How does a small helical protein hold on to a surface that is partly greasy and partly charged? This site on an endolysin, an enzyme that breaks down bacterial cell walls, sets a tryptophan, valines and a methionine close to basic side chains and an aspartate. A binder must cover the nonpolar groups while accommodating their polar neighbors.

The target sequence is: MSETRALTAWPVELAADFIEQWEGFRETAYLCPAGVLTIGFGHTGPDVKKGQVLTYKEAYNTLIDDLKRCASGLAVWVNVYLTEGQYVALMSLAYNLGVDGVVHKCPKLMRAVNAGNAEEAARQFLDVNKVNGKELPGLTRRRRAEAKLFLGEE

The starting minibinder, 82 residues long, is: NEPLNSDEVKAMRDQFKRFYQRYRQARSSGELRELLKEVEAQIKKLADALKSNSSKFADEIEFIAESAQNKVKLIKERLARQ

A model of the two together, with the target as the first chain:
């Protein structure tokens, strides 16, 4: 039986370790496909400037700060204790979409999480694999990894 | 009466951003009852929105309403222990 905790009781570093694998590290600010200035491990925001450069350590610290905000935002919506895998999966999804994005685009997933229906929640992860209506294989692979974590599968 | 647009649904989400901060910081039954009134008012807005907007944002509004009901339950349980 896996230990469960409130979402805010898990250390964000567990999510950071997983997210690094998927977001990759970019030292120099760049424009994502949507035209948004991005740097580090997928960080965006008004602090990102054209030509900005971050070390790996600075990018990791930025990721940690972003994940702290992500966890605070998700705590508003998650009513149940989570296993470590469930925590990491939800944090990875919320970092990728934003917390508002998860609530807006994935309400069925969130209802399943709060109902304790892990199988349905895992299926709902698999449905979030498109950009502008087009399925992306990289998103599909990430969603599958997140669904496995949510179910406690390796 | 009018169907909600996406900005108005976002505003409904935004009402809850500071819920747990306020809930933890409430020091009296009076403060808890005020928070309860606010959440109950939001539930009424969400219920009205489902009547007029059910096909487009229904899953999201239902989720927000379910979350708000859980918050009402949390407040009432704490008040009962006072």
């Amino acid at each position: 039986m896996s230990e469960t905790r409130a979402l805010t009781a898990w250390p964000v570093e567990l999510a950071a370790d997983f997210i690094e694998q998927w977001e990759g590290f970019r030292e120099t600010a760049y424009l994502c496909p949507a035209g948004v200035l991005t740097i580090g491990f997928g960080h965006t925001g008004p602090d990102v400037k054209k030509g900005q450069v971050l070390t790996y350590k600075e990018a990791y610290n930025t990721l940690i700060d972003d994940l702290k905000r992500c966890a605070s935002g998700l705590a508003v919506w998650v009513n149940v204790y989570l296993t470590e895998g469930q925590y990491v999966a939800l944090m990875s999804l919320a970092y990728n979409l934003g917390v508002d994005g998860v609530v807006h685009k994935c309400p069925k997933l969130m209802r399943a999480v709060n109902a304790g229906n892990a199988e349905e929640a895992a299926r709902q992860f698999l449905d979030v694999n498109k950009v502008n209506g087009k399925e992306l294989p990289g998103l599909t692979r990430r969603r599958r990894a997140e669904a496995k974590l949510f179910l406690g599968e390796e | 009466n009018e169907p909600l647009n996406s900005d108005e649904v976002k505003a409904m989400r935004d009402q809850f951003k500071r819920f747990y901060q306020r809930y933890r910081q409430a020091r009296s039954s009076g403060e808890l009852r005020e928070l309860l009134k606010e959440v109950e008012a939001q539930i009424k807005k969400l219920a009205d929105a489902l009547k007029s907007n059910s096909s487009k944002f229904a899953d999201e509004i239902e989720f927000i309403a379910e979350s708000a009901q859980n918050k009402v339950k949390l407040i009432k349980e704490r008040l009962a222990r006072q």

All structures and binding effects here come from computation, and none was measured. Every mutation is in the binder, and each design is built from and compared with the incumbent, the best design up to that point.

What happens when Lys10Arg and Phe63Tyr are made together? Lys10, in the binder's first helix, only grazes the target's Asp100, while Phe63, in the third, rests against the target's Trp77, Val103, Met110 and Arg111.

Prediction: The pair is strongly disfavored by the calculation, which finds no reliable bound arrangement. A hydroxyl may be costly to bury among mostly nonpolar neighbors, but the two mutations cannot be judged separately.

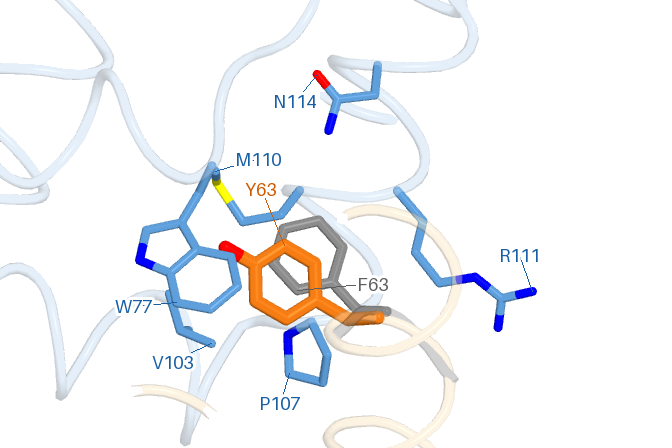
Phe63Tyr is overlaid on the incumbent's pose near Trp77, Val103, Met110 and Arg111, with the old side chain gray, the new one orange and target residues blue. These views use one predicted model apiece and draw its polar contacts as dashes; the text goes by what most predictions agree on, which may be fewer bonds.

How does Glu60Arg fare? Glu60, in the third helix, hydrogen-bonds to the target's His104 and lies against both that residue and Pro107.

Prediction: This design is predicted to bind far worse and cannot be placed with confidence. A longer, positive side chain is probably a poor partner for the histidine, especially with the target's Lys108 in the vicinity.

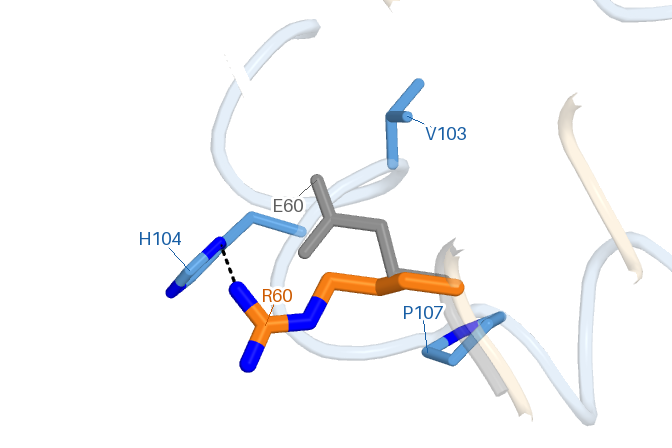
Glu60Arg is shown with the target's Val103, His104 and Pro107.

What does Glu62Leu do? Glu62, also in the third helix, lies along the target's Arg111 and forms a salt bridge with it.

Prediction: The mutation is predicted to diminish binding. Leucine still touches Arg111 but cannot pair with its charge, which suggests that nonpolar contact does not make up for the salt bridge.

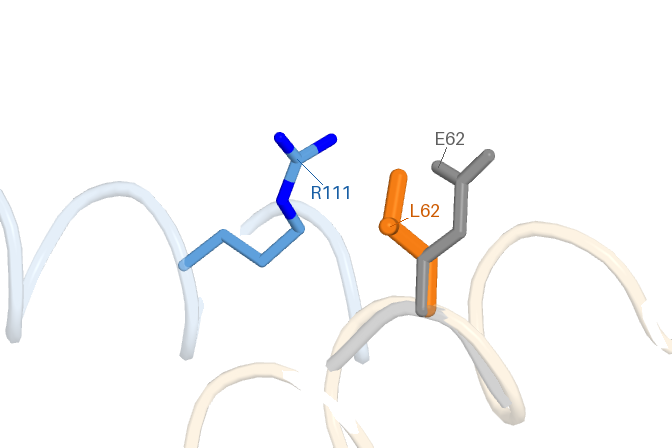
Glu62Leu is shown beside the target's Arg111.

What follows from Glu60Gln, which puts an amide in place of the carboxylate that meets the target's His104 and Pro107?

Prediction: The design is far inferior by the score. Gln60 hydrogen-bonds to the side chain and backbone of His104 and touches Val103 and Pro107, while the binder's Phe57 loses contact with His104. Since hydrogen bonding survives, the missing negative charge is a plausible cause.

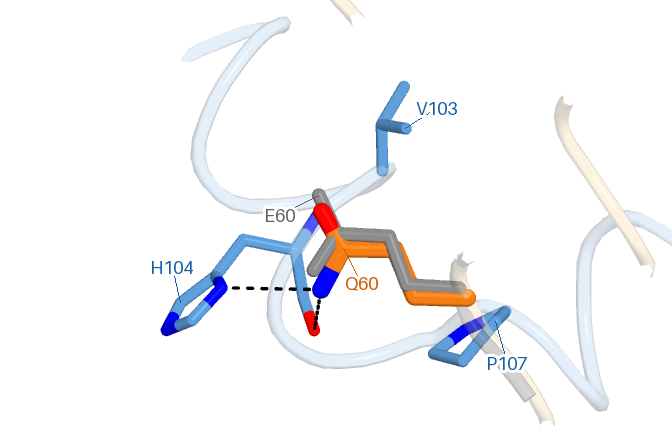
Glu60Gln is shown with the target's Val103, His104 and Pro107.

What is the effect of Ile64Trp with Ser67Trp? Both original residues sit in the third helix and touch the target's Trp77.

Prediction: Together they are predicted to diminish binding greatly, and no dependable complex emerges. Two added indole rings may crowd the target's tryptophan, though either alone could be responsible.

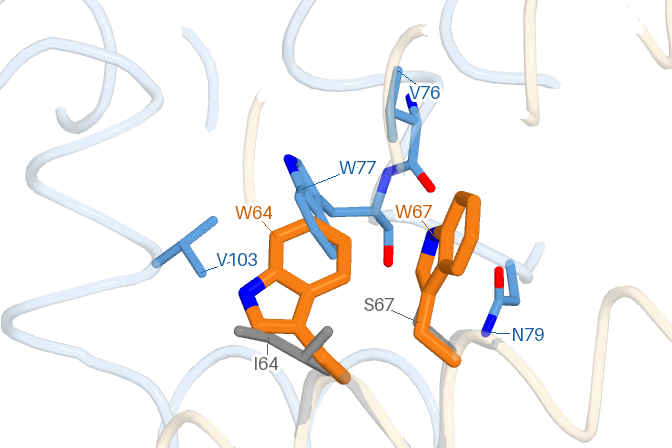
Ile64Trp and Ser67Trp are overlaid on the incumbent's pose near the target's Val76, Trp77, Asn79 and Val103.

How does the binder respond to Asp59Trp with Phe63Ile? Asp59, in the third helix, contacts the target's Pro107 and Lys108, and Phe63 spans Trp77, Val103, Met110 and Arg111.

Prediction: The calculation heavily disfavors this design and leaves its position uncertain. One mutation removes an acid beside a lysine, and the other replaces a broad ring with a shorter, branched group. Either could weaken the fit.

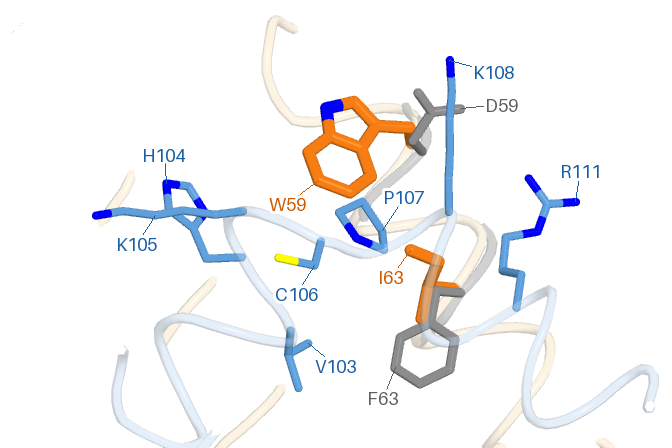
Asp59Trp and Phe63Ile are overlaid on the incumbent's pose near the target's Val103, Pro107, Lys108 and Arg111.

What about Asp59Asn alone, which keeps the size of the residue touching the target's Pro107 and Lys108 but removes its charge?

Prediction: Binding is predicted to be much worse, with no trustworthy placement. Because the shape hardly changes, the likely loss is attraction to the target's basic Lys108 and Arg111.

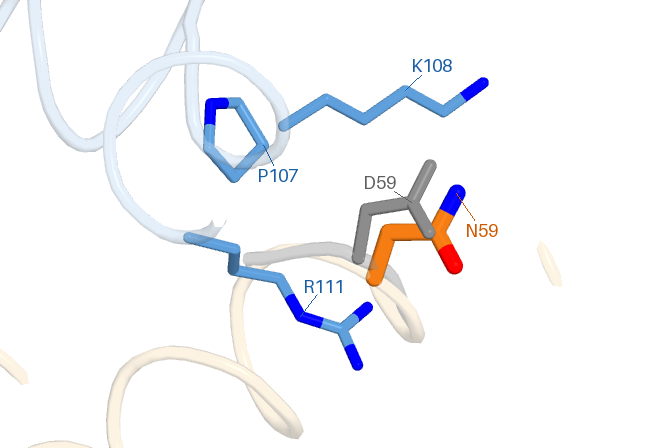
Asp59Asn is overlaid on the incumbent's pose near the target's Pro107, Lys108 and Arg111.

What does Phe16His do? Phe16, in the first helix, leans on the target's Trp77.

Prediction: The mutation is predicted to boost binding greatly, and this design becomes the incumbent. His16 touches the same tryptophan, so the contacts do not explain the gain. A smaller, more polar ring may simply sit more comfortably there.

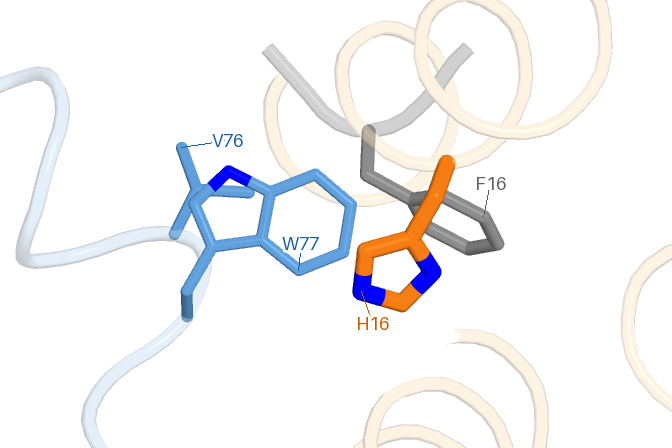
Phe16His is shown with the target's Val76 and Trp77.

With His16 in place, how does Arg13Lys fare? Arg13, in the first helix, now touches the target's Trp77, Val103 and His104 and hydrogen-bonds to the histidine.

Prediction: The design is inferior by the score. Lys13 keeps Trp77 and Val103 but loses His104, while the binder's Glu60 gains contact with Val103. Positive charge alone seems insufficient, perhaps because the link to His104 needs arginine's reach and broad guanidinium group.

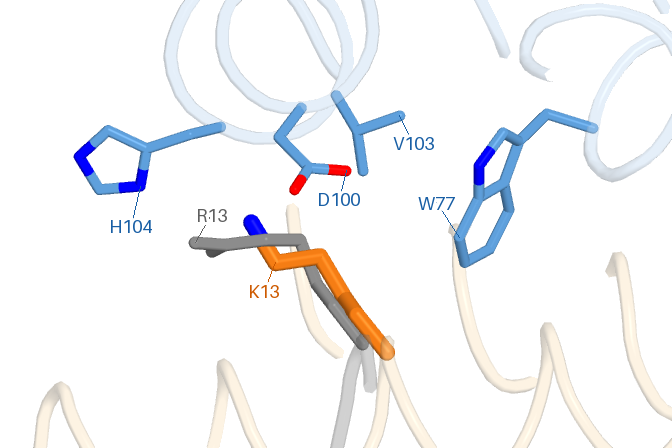
Arg13Lys is shown with the target's Trp77, Asp100, Val103 and His104.

What does Glu60Gln do in the His16 background, where Glu60 still hydrogen-bonds to the target's His104 and touches Pro107?

Prediction: This design is predicted to bind worse. Glutamine retains both partners and adds a hydrogen bond to the His104 backbone, while the binder's Phe57 again parts from His104. The extra bond apparently does not repay the lost charge.

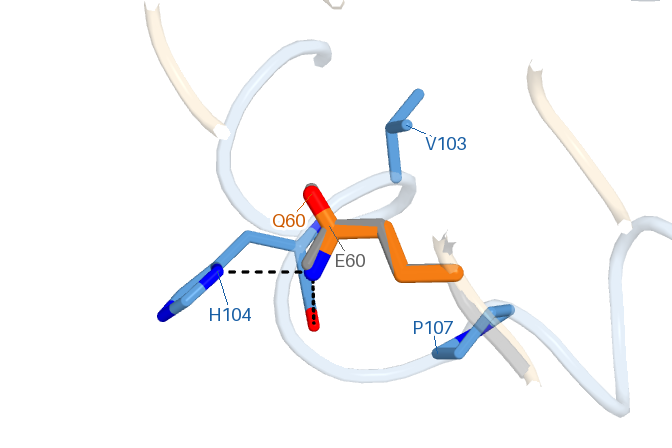
Glu60Gln is shown near the target's Val103, His104 and Pro107.

What happens with Glu60Asn, which offers the target's His104 and Pro107 a shorter amide in place of glutamate?

Prediction: The calculation strongly disfavors it and settles on no reliable complex. Asparagine gives up both charge and reach, probably making the histidine harder to engage.

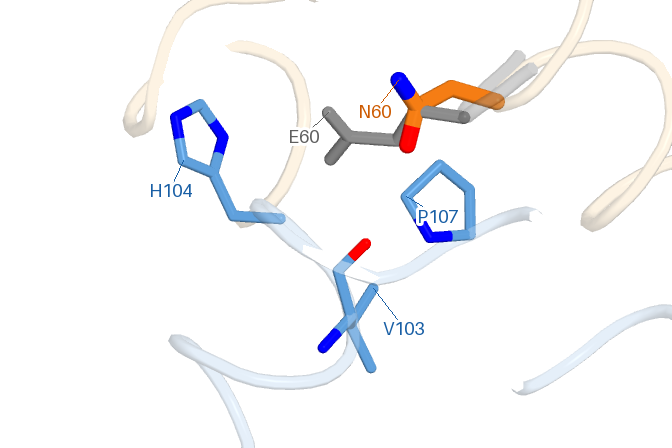
Glu60Asn is shown with the target's Val103, His104 and Pro107.

How does Arg13His compare? The arginine lies across the target's Trp77 and Val103 and hydrogen-bonds to His104.

Prediction: The mutation is predicted to diminish binding. His13 touches Trp77, Val103 and Asp100, hydrogen-bonding to the last, and the binder's Lys17 gains contact with Trp77. As with lysine, however, His104 is left behind, which may be the common cost.

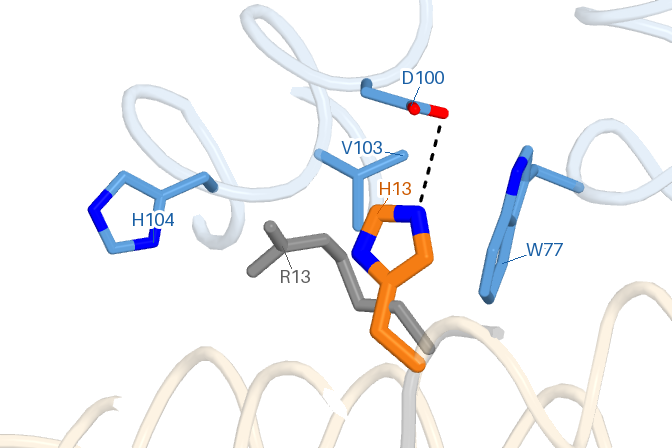
Arg13His is shown with the target's Trp77, Asp100, Val103 and His104.

What results from Glu62Asp, which shortens the acid that forms a salt bridge with the target's Arg111?

Prediction: By the score, the design is inferior. Asp62 keeps its contact and salt bridge with Arg111, but the binder's Asp59 loses the bridge it makes to that arginine in the incumbent. Glutamate's length may let several acids share one partner.

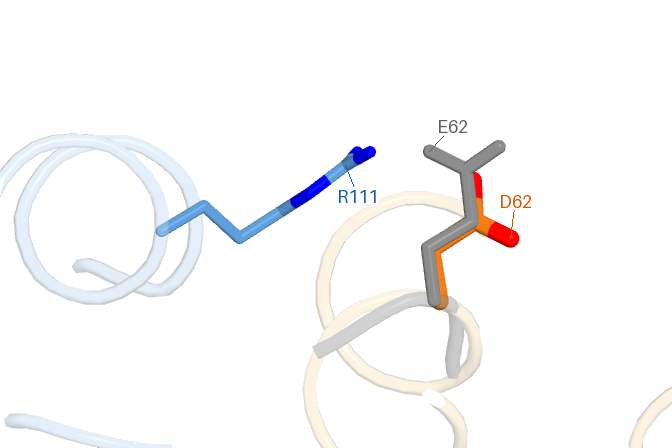
Glu62Asp is shown beside the target's Arg111.

What do Glu60Ile and Ser67Gly do together? Glu60 engages the target's His104 and Pro107, and Ser67 touches Trp77.

Prediction: The design is predicted to bind much worse, and its placement is unresolved. Isoleucine offers neither charge nor a side-chain hydrogen bond, and glycine can loosen a helix. Their shares of the effect are unknown.

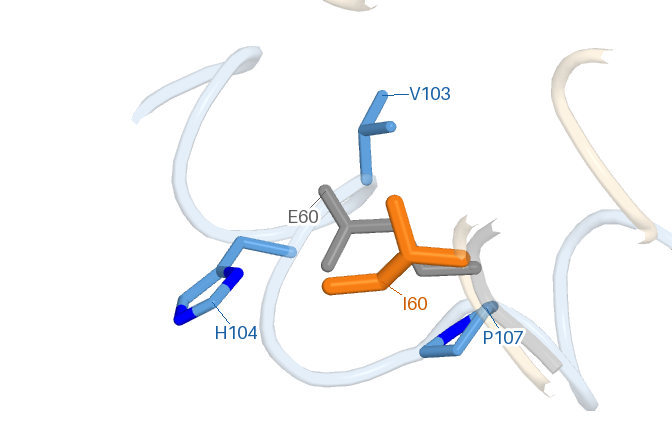
Glu60Ile is overlaid on the incumbent's pose near the target's Val103, His104 and Pro107.

How does Glu66Trp fare? Glu66, in the third helix, rests against the target's Arg111 and forms another salt bridge with it.

Prediction: The mutation is predicted to diminish binding sharply. Trp66 touches Arg111 and reaches the target's Asn114, but the salt bridges from both position 66 and the binder's Asp59 to Arg111 disappear. Added surface seems a poor trade for those charge pairs.

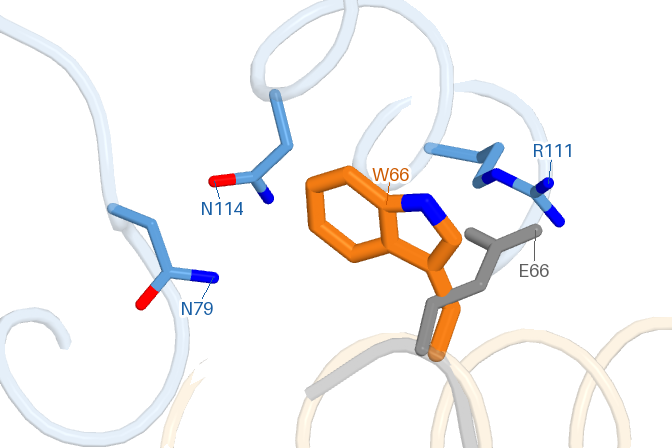
Glu66Trp is shown with the target's Asn79, Arg111 and Asn114.

What happens when Lys17Glu accompanies Phe63Met? Lys17, in the first helix, forms a salt bridge with the target's Asp100, and Phe63 contacts Trp77, Val103, Met110 and Arg111.

Prediction: The pair is favored by the calculation, and both mutations join His16 in the new incumbent. Met63 keeps the ring's partners and adds Pro107. Glu17 lies against Val76 and Trp77, although it brings a like charge near Asp100. The binder's Ser67 gains a hydrogen bond to the Val76 backbone, and its Phe57 leaves His104. Flexible methionine may follow the surface more closely, but neither mutation can be credited alone.

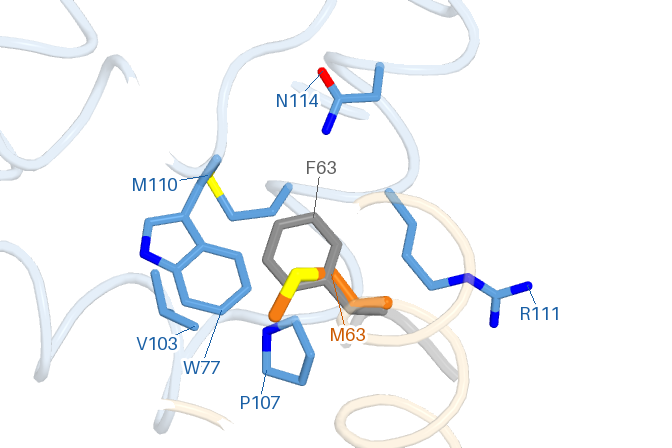
Phe63Met is shown with the target's Trp77, Val103, Pro107, Met110 and Arg111.

What does Glu60Gln do alongside Glu17 and Met63? Here too, Glu60 hydrogen-bonds to the target's His104 and touches Pro107.

Prediction: The design is far inferior by the score and has no dependable bound position. Glutamine is disfavored in each of these backgrounds, strengthening the inference that the charge matters.

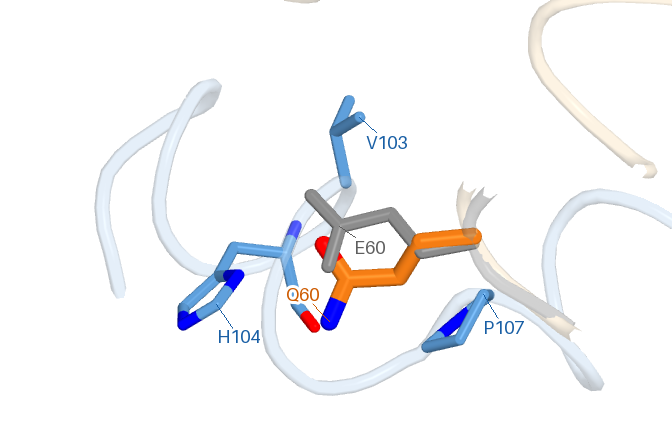
Glu60Gln is overlaid on the incumbent's pose near the target's Val103, His104 and Pro107.

What is the effect of Glu60Asp, which keeps the charge facing the target's His104 and Pro107 but shortens the side chain?

Prediction: Binding is predicted to be far worse. Asp60 touches only Pro107. The binder also loses the incumbent's salt bridge from Arg13 to the target's Asp100 and the packing of Glu66 against Arg111, while its Asp14 no longer sits near Asp100. The acid apparently needs enough length to reach His104, and without that link the wider interface may shift.

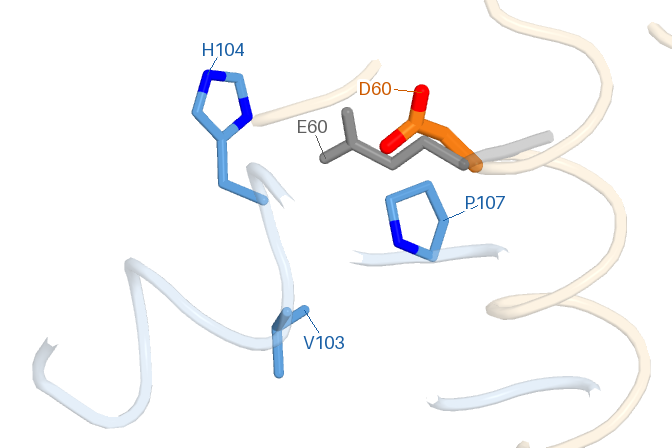
Glu60Asp is shown with the target's Val103, His104 and Pro107.

What does Ala47Glu do? Ala47 sits in the binder's second helix and makes no persistent contact with the target.

Prediction: The score is essentially unchanged, and the incumbent stays. Glu47 makes no lasting contact either, which probably explains the indifference.

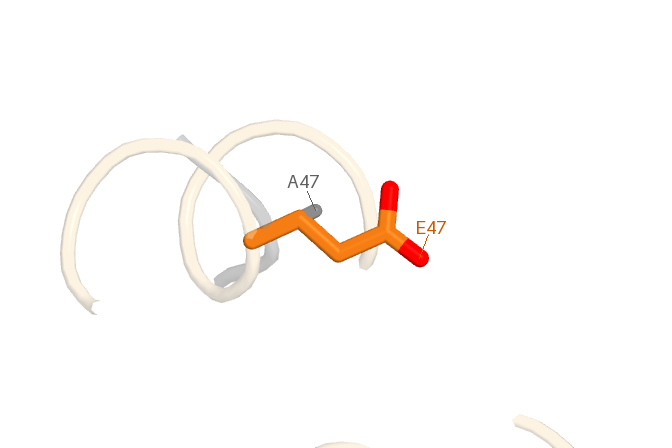
Ala47Glu is shown with no target residue close enough to be drawn.

The best design overall carries Phe16His, Lys17Glu and Phe63Met. It is predicted to bind far better than the starting minibinder, and its interface is modelled with confidence.

Its sequence is: NEPLNSDEVKAMRDQHERFYQRYRQARSSGELRELLKEVEAQIKKLADALKSNSSKFADEIEMIAESAQNKVKLIKERLARQ

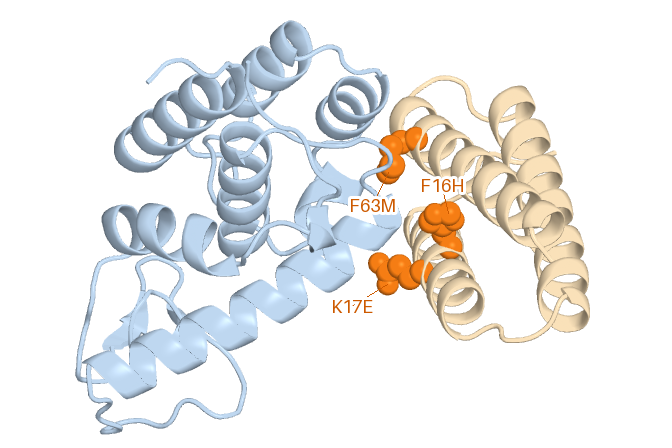
The final complex shows the target in pale blue and the binder in pale orange, with side chains that differ from the start as orange spheres.

What does this target want from a binder? The predictions favor acids along the third helix: aspartate at 59 for the target's Lys108 and Arg111, and glutamates at 62 and 66 for Arg111. Position 60 appears to need both the charge and the length of glutamate to engage the target's His104. That histidine is also met from the first helix by Arg13, which is preferred to lysine or histidine.

Around the target's Trp77, the predictions favor histidine over phenylalanine at 16, and methionine at 63 in combination with glutamate at 17. The binder's Ile64 and Ser67 also line the tryptophan. Its Tyr20 covers the target's Ala75 and Val76, and its Asn70 and Lys71 meet Asn79, though those three binder positions are untested.

The calculations argue against neutralizing the acids at 59, 60, 62 and 66, shortening those at 60 and 62, or placing tryptophans at both 64 and 67. Tyrosine and isoleucine at 63 merit caution, although each appears only with a second mutation. An added contact or hydrogen bond is not expected to improve binding when it costs one of the third helix's negative charges.